User: Which surface does this minibinder cover on its target, a glutathione S-transferase family protein from Alphaproteobacteria?

Target sequence: MIKLYGVPQSRAMRCLWMVGETGQPYEMIPVAIDNGKIADAELLRVNPNNKMPALVDGDVRVFESMAINIYLAEKYAPAMKAASPAEAGTIAQWTLWVATEVEQAVMDWATHAVLRPADQRDATIAATAKAKIDRALGILDSALKGRDWLVGSRFTVADVNVASVCYRLLVYPDLAKFPNVKRWFDACWARPAAQHARKLREG

Starting binder sequence: SEDEEQNLIYAAVAKGIDYVQEKHKDDGRDLYAGNFDEEQIREVVEMALEVAKQEGVELTEDEMERELRRFMAILSP

A model of the two together, with the target as the first chain:
């Protein structure tokens, strides 16, 4: 039985999407939060970083949302896992790339260009974040030229990992400037499992 | 296109939030943290409808409220 520690209004949504793609039954274990901080002894036994999401599946314990997704593809979604060492390398490439080149910039943009009141936004942070996002989207757009998906000729866990880290870019004004990304991103989020994960998070 | 219309709707929502946040800045509420009361939801929706209409996009109040709630849910931490 797949046990997913987290709440839909967190990075756990990335894993709600992926488990939906597998069609496997799962149990979501809510993580206790006290005074805005995670305070859950069971989670800490699974993830020593005290962060959600985390996965337990029989004897297997995995933390890091995108590593959980790779595990779920390997065990439960044969059409979405690497078919070769080359594909495994490329899946890892996009997964690491989005974590190191995109994730923080998306959070900085959301925080400083949108979420804070206008008089509390840091224009330098917002501008830096936007430039990083645009550069990253340019790289992704070139990689998607003439392709429907990131790896091989089919939807894989790489697409889930990259698209789910980019979740907040659903409301990014300049996304349409990157037409291959826009086409791909819309196709990713149109999937029934993605729509279900969004419903769990967004109500 | 539907994509262009959706972008205009989200821009209208953002402008509506900014307008209401400025109008109520002295009461200490932070609308970007999702702390809307019923009156503030109505005010944001009314402003967002006006902004969208200026761009040729017309929604009902209920449709725009759903867009406001989706916008905030996407961006919330």
């Amino acid at each position: 039985m797949i046990k997913l520690y987290g709440v839909p209004q967190s990075r756990a949504m990335r894993c709600l999407w992926m488990v939906g793609e597998t069609g496997q039954p799962y149990e979501m274990i809510p993580v206790a939060i006290d005074n805005g901080k995670i305070a859950d002894a069971e989670l800490l036994r699974v993830n020593p970083n005290n962060k959600m999401p985390a996965l337990v599946d029989g004897d297997v314990r995995v933390f890091e949302s995108m590593a959980i997704n790779i595990y779920l593809a390997e065990k439960y979604a044969p059409a979405m896992k690497a078919a070769s060492p080359a594909e495994a390398g490329t899946i890892a490439q996009w997964t690491l790339w989005v974590a190191t080149e995109v994730e923080q910039a998306v959070m900085d943009w959301a925080t400083h260009a949108v979420l804070r009141p206008a008089d509390q936004r840091d224009a330098t942070i917002a501008a830096t974040a936007k430039a990083k996002i645009d550069r990253a989207l340019g790289i992704l757009d070139s990689a998607l030229k003439g392709r429907d998906w990131l790896v091989g000729s089919r939807f894989t866990v790489a697409d889930v990992n990259v698209a789910s880290v980019c979740y907040r870019l659903l409301v990014y004004p300049d996304l349409a400037k990157f037409p291959n990304v826009k086409r791909w991103f819309d196709a990713c989020w149109a999937r029934p499992a993605a729509q279900h994960a969004r419903k769990l998070r967004e109500g | 296109s539907e994509d262009e219309e959706q972008n205009l709707i989200y821009a209208a929502v953002a402008k509506g939030i900014d307008y209401v946040q400025e109008k109520h800045k002295d009461d200490g509420r932070d609308l970007y943290a999702g702390n809307f009361d019923e009156e503030q939801i109505r005010e944001v929706v009314e402003m967002a409808l006006e902004v969208a209409k200026q761009e040729g996009v017309e929604l009902t109040e209920d449709e725009m409220e759903r867009e406001l709630r989706r916008f905030m849910a996407i961006l919330s931490p």

Reply: It covers a nonpolar patch formed by the target's V114, L115, Y167, L170 and V171, bordered by R121, R168, R198 and R201. The binder meets it with helix 1, the following loop and the end of helix 3. All structures and binding effects here are computed, not measured.

User: What does D18N+I74P+L75N do in the first round? Binder D18 forms a salt bridge with target R121, I74 rests against target Y167, L170 and V171, and L75 against target V114, L115 and V171.

Reply: The predicted effect is strongly negative, and no reliable pose emerges. A charge and two nonpolar side chains go together, so no single mutation can be blamed.

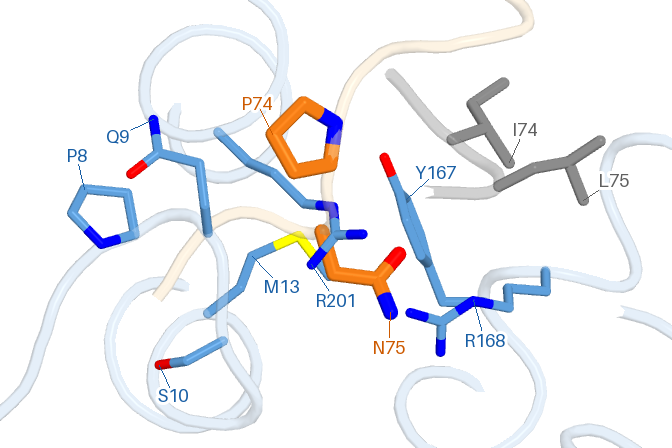
I74P and L75N overlaid on the earlier pose near target Y167, R168 and R201, with old side chains gray, new ones orange and target residues blue. Dashes in these pictures mark polar contacts in a single prediction; a bond that most other predictions lack is treated as absent in the text.

User: And L75P alone? The leucine's backbone also hydrogen-bonds to target R168.

Reply: Predicted binding is greatly reduced, again without a trustworthy pose. Proline probably distorts the helix end while giving up leucine's reach into the patch.

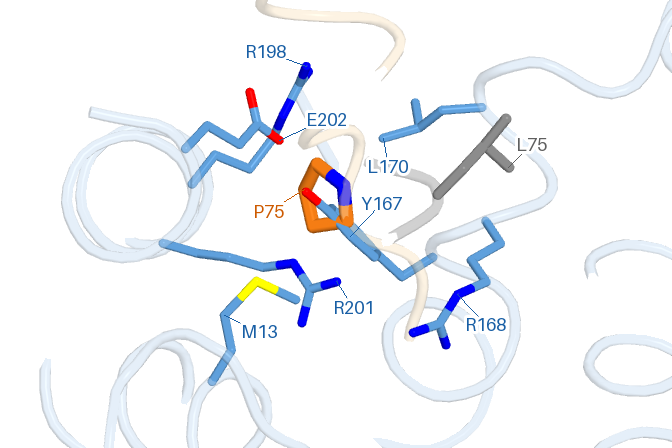
L75P overlaid on the earlier pose, near target Y167, R168 and R201.

User: What about A73F? The alanine lies against target E202, and its backbone hydrogen-bonds to target R201.

Reply: It is predicted to impair binding. The binder's placement is uncertain, so crowding by the larger ring is only a guess.

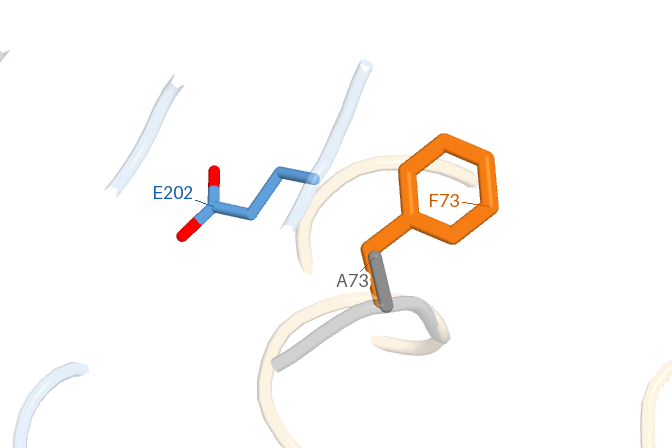
A73F beside target E202.

User: The loop's Y32 touches target V114 through P117 and hydrogen-bonds to target R121. How does Y32F fare?

Reply: This variant is predicted to bind much more tightly and becomes the working design. F32 rests on target L115, the bond to R121 disappears, and binder Q21 gains a hydrogen bond to the L115 backbone. Losing the hydroxyl may let the loop settle better against this nonpolar surface.

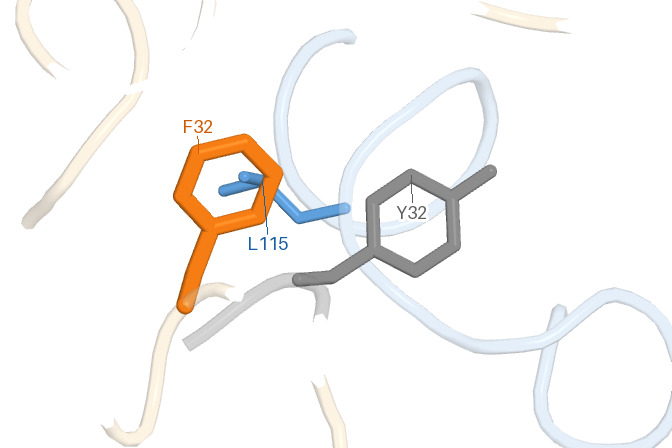
Y32F beside target L115, with the old binder overlaid on the new pose.

User: Besides that backbone bond, Q21 touches target P117. What happens with Q21R?

Reply: Predicted binding is reduced. The arginine bonds to the backbone of target V114, L115 and R116, but brings positive charge near target R121, and binder D3 loses its salt bridge with target K182. Extra hydrogen bonds apparently do not compensate.

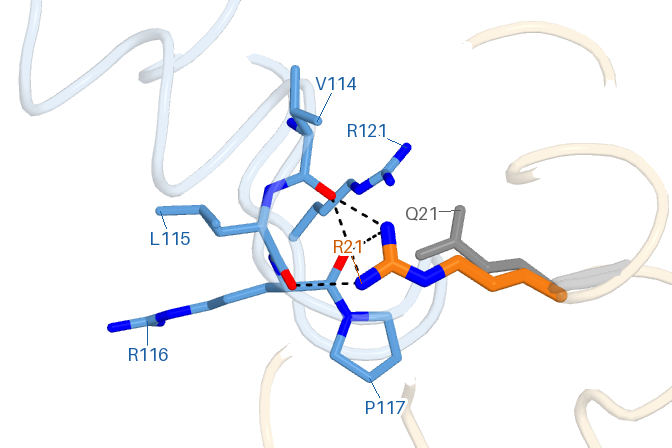
Q21R near target V114 through P117 and R121, with the old binder overlaid on the new pose.

User: Binder L31, in the loop, has no consistent target contact. What does L31N do?

Reply: It is predicted to improve binding and joins the working design. N31 only grazes target L115 and P117, which explains little. Asparagine may suit the loop's shape or exposure better.

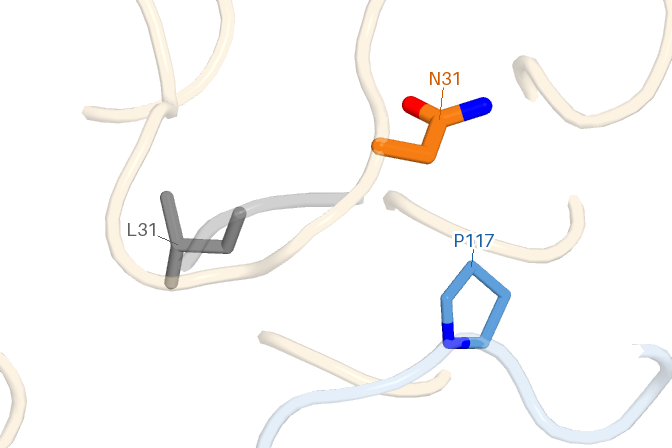
L31N near target P117, with the old binder overlaid on the new pose.

User: How about Y10N+V45T+P77G? Y10 in helix 1 touches target V171, V45 in helix 2 makes no lasting contact, and the terminal P77 brushes target M107, L115 and R168.

Reply: The predicted effect is positive, and all three are carried forward. N10 still touches V171, and T45 has no steady contact. The G77 backbone hydrogen-bonds to target R168, while binder S76 loses its bond to that residue. A flexible end may fit better, but the credit cannot be divided.

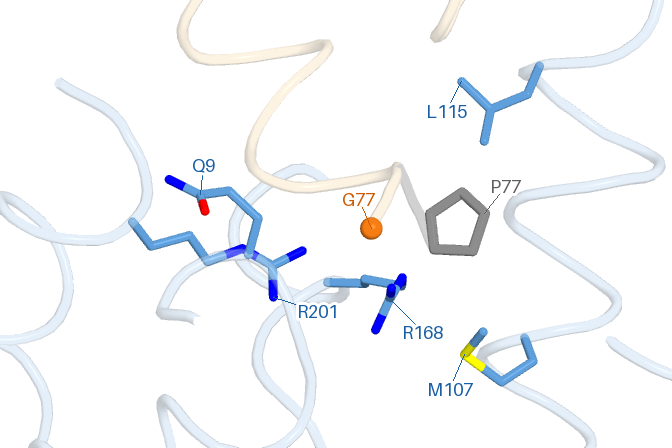
P77G near target M107, L115, R168 and R201.

User: What does Q21R do in this working design, where the glutamine still meets target L115 and P117?

Reply: Here it is predicted to be very damaging. R21 keeps both contacts, but binder A33 loses its backbone bond and packing with target L115, and I74 loses contact with target E202. Binder N7 and K25 gain contacts with target P173 and D119, respectively. The longer side chain may shift the binder out of its fit.

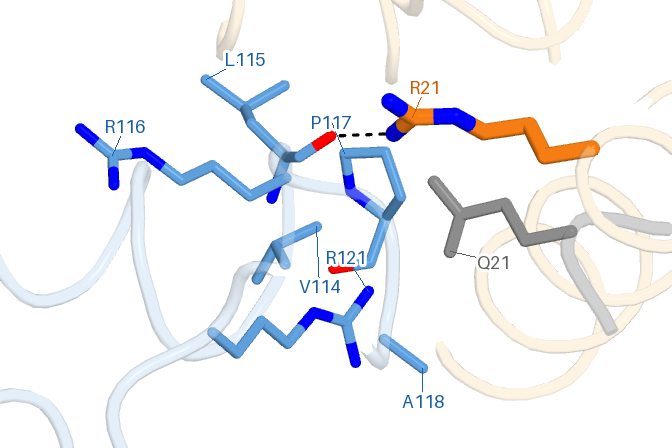
Q21R beside target V114 through A118 and R121.

User: And Q21R+A73I+I74W? Q21 meets target L115 and P117, A73 meets target R201 and E202, and I74 now sits among target Y167, R168, L170, V171 and E202.

Reply: Predicted binding is sharply reduced, with no dependable pose. Added bulk may crowd helix 3, but Q21R alone is already very unfavorable.

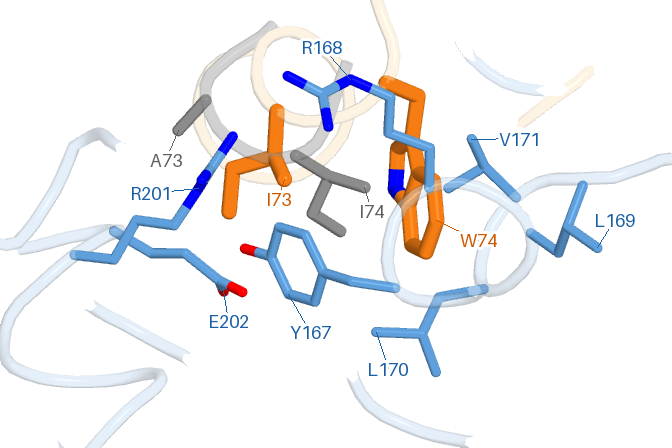
I74W and A73I overlaid on the earlier pose, near target Y167 through V171, R201 and E202.

User: What of D3Y+R70E+I74Y? Binder D3 pairs with target K182 but lies near target D186, R70 is near the like-charged target R198, and I74 sits in the patch.

Reply: The predicted effect is strongly negative, and the binder cannot be placed reliably. Any benefit from reversing the charge at 70 could be masked by a lost salt bridge or an oversized ring at 74.

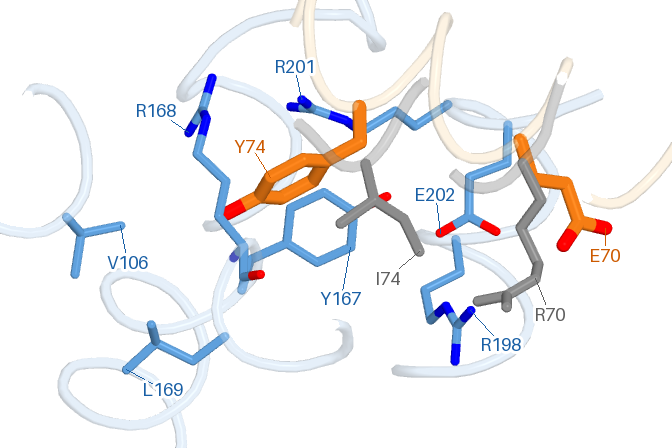
I74Y and R70E overlaid on the earlier pose, near target Y167, R168, R198 and E202.

User: How does Q21R+F32D+G77P turn out? Q21 contacts target L115 and P117, F32 lies on target L115 and R116, and G77 bonds to target R168.

Reply: This variant is predicted to bind far more weakly. R21 bonds to the target loop's backbone but nears R121, D32 makes no steady contact, and binder A33 stops packing on L115. P77 makes only glancing contacts, while binder S76 regains the bond to R168. Uncovering L115 plausibly hurts, though Q21R could account for the loss.

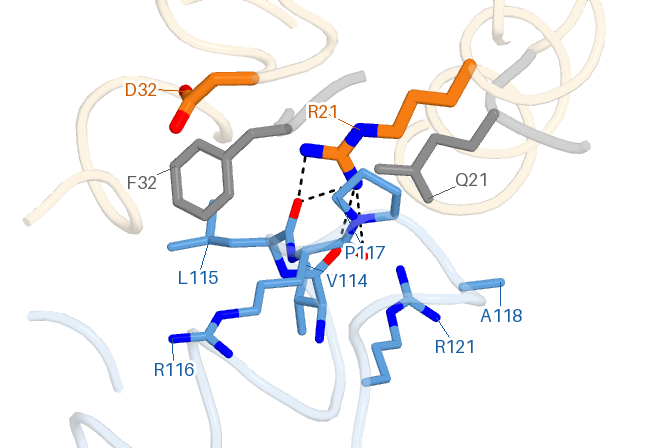
Q21R and F32D near target V114 through A118 and R121.

User: What does R70L do, given that the arginine sits near target R198?

Reply: Predicted binding is essentially unchanged, and the working design keeps R70. L70 removes the like-charge pairing and touches target E202, while binder I74 loses that contact. The changes may cancel, or the repulsion may matter little.

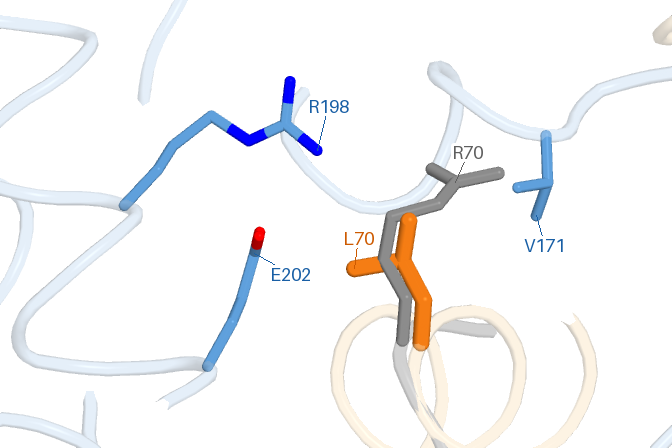
R70L near target V171, R198 and E202.

User: And R70H+F71L+G77D? R70 is near target R198, F71 covers target V114 and V171, and G77 bonds to target R168.

Reply: The combination is predicted to impair binding. D77 forms salt bridges with target R168 and R201, but H70 only skims target E202 and L71 only skims V114. Binder N10 loses V171, and I74 loses target L170 and E202. Looser nonpolar packing may outweigh the new charge pairs, though no mutation is isolated.

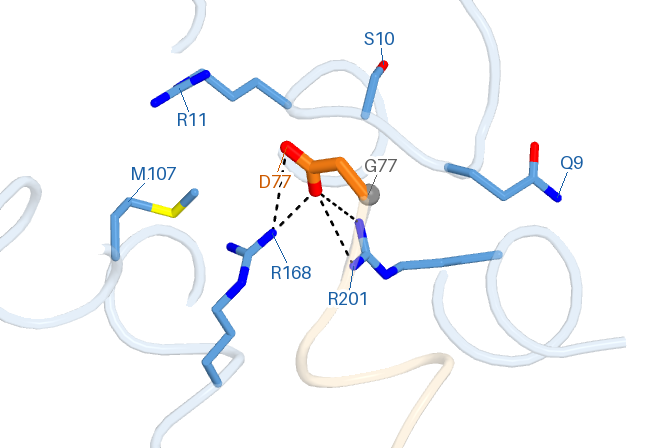
G77D near target Q9, M107, R168 and R201.

User: What about I74Q alone? The isoleucine contacts target Y167, R168, L170, V171 and E202, and its backbone bonds to target R201.

Reply: Predicted binding is greatly reduced. Glutamine retains only the Y167 contact, although binder R70 picks up E202 and L75 picks up target A110. A polar amide probably cannot replace a compact, branched hydrocarbon here.

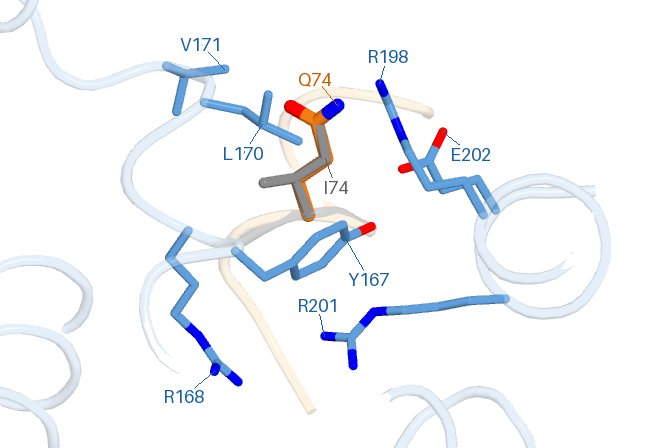
I74Q among target Y167, R168, L170, V171 and R201.

User: I17 in helix 1 just brushes target V114. How does I17W fare?

Reply: The predicted effect is negative. W17 hydrogen-bonds to the V114 backbone and leans on target L115, but binder I74 loses target E202. The large ring may nudge helix 3 out of place.

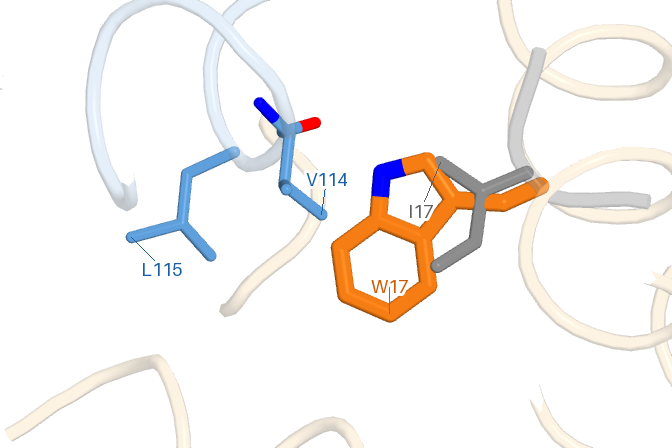
I17W beside target V114 and L115.

User: And F71V, where the phenylalanine spans target V114 and V171?

Reply: It is predicted to be damaging. Valine loses V114 and hardly reaches V171, although binder S76 gains contact with target L115. Like leucine earlier, it seems too small to bridge the two target valines.

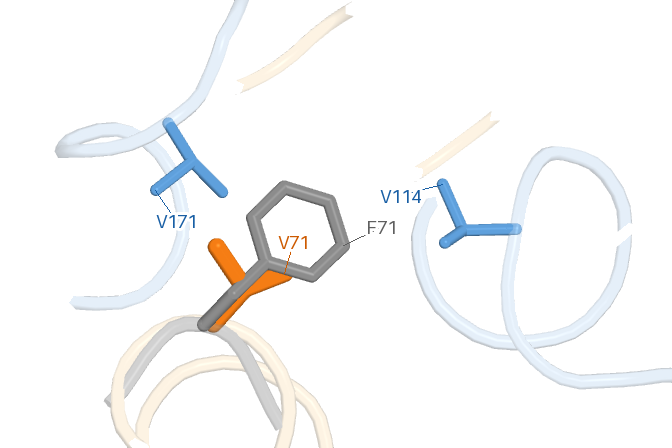
F71V near target V114 and V171.

User: Which design is best overall, and what does this target want?

Reply: The best carries Y10N+L31N+Y32F+V45T+P77G. It is predicted to bind much more tightly than the start, with a confidently modelled interface.

Final binder sequence: SEDEEQNLINAAVAKGIDYVQEKHKDDGRDNFAGNFDEEQIREVTEMALEVAKQEGVELTEDEMERELRRFMAILSG

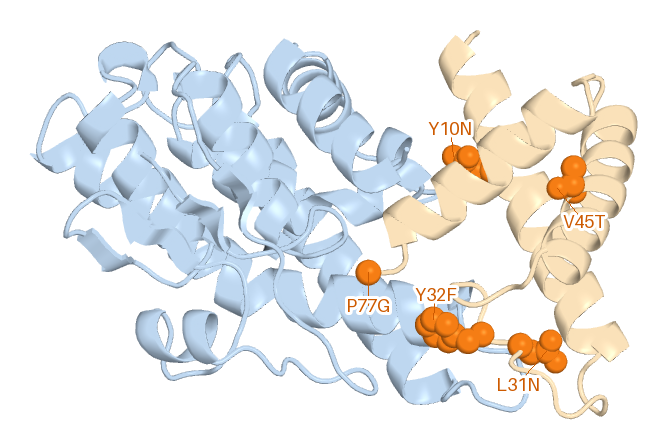
The whole final complex, with the target pale blue, the binder pale orange and side chains that differ from the start as orange spheres.

The predictions favor a nonpolar core on helix 3: an aromatic ring at binder position 71 across target V114 and V171, isoleucine at 74 against target Y167, L170 and V171, and leucine at 75 against target W109, V114 and L115. Around it, the backbone of binder residues 73 through 77 hydrogen-bonds to target R168 and R201, with alanine preferred over phenylalanine at 73.

At target L115, they favor phenylalanine over tyrosine at binder position 32, supported by the hydrogen bonds of Q21 and A33, and asparagine over leucine at 31. Binder D3 and D18 keep salt bridges with target K182 and R121, though neither is tested alone, and position 70 tolerates leucine.

They argue against proline at 75, glutamine at 74, a smaller side chain at 71, tryptophan at 17 and arginine at 21. New hydrogen bonds or salt bridges do not appear to repay a disturbed fit on the nonpolar patch.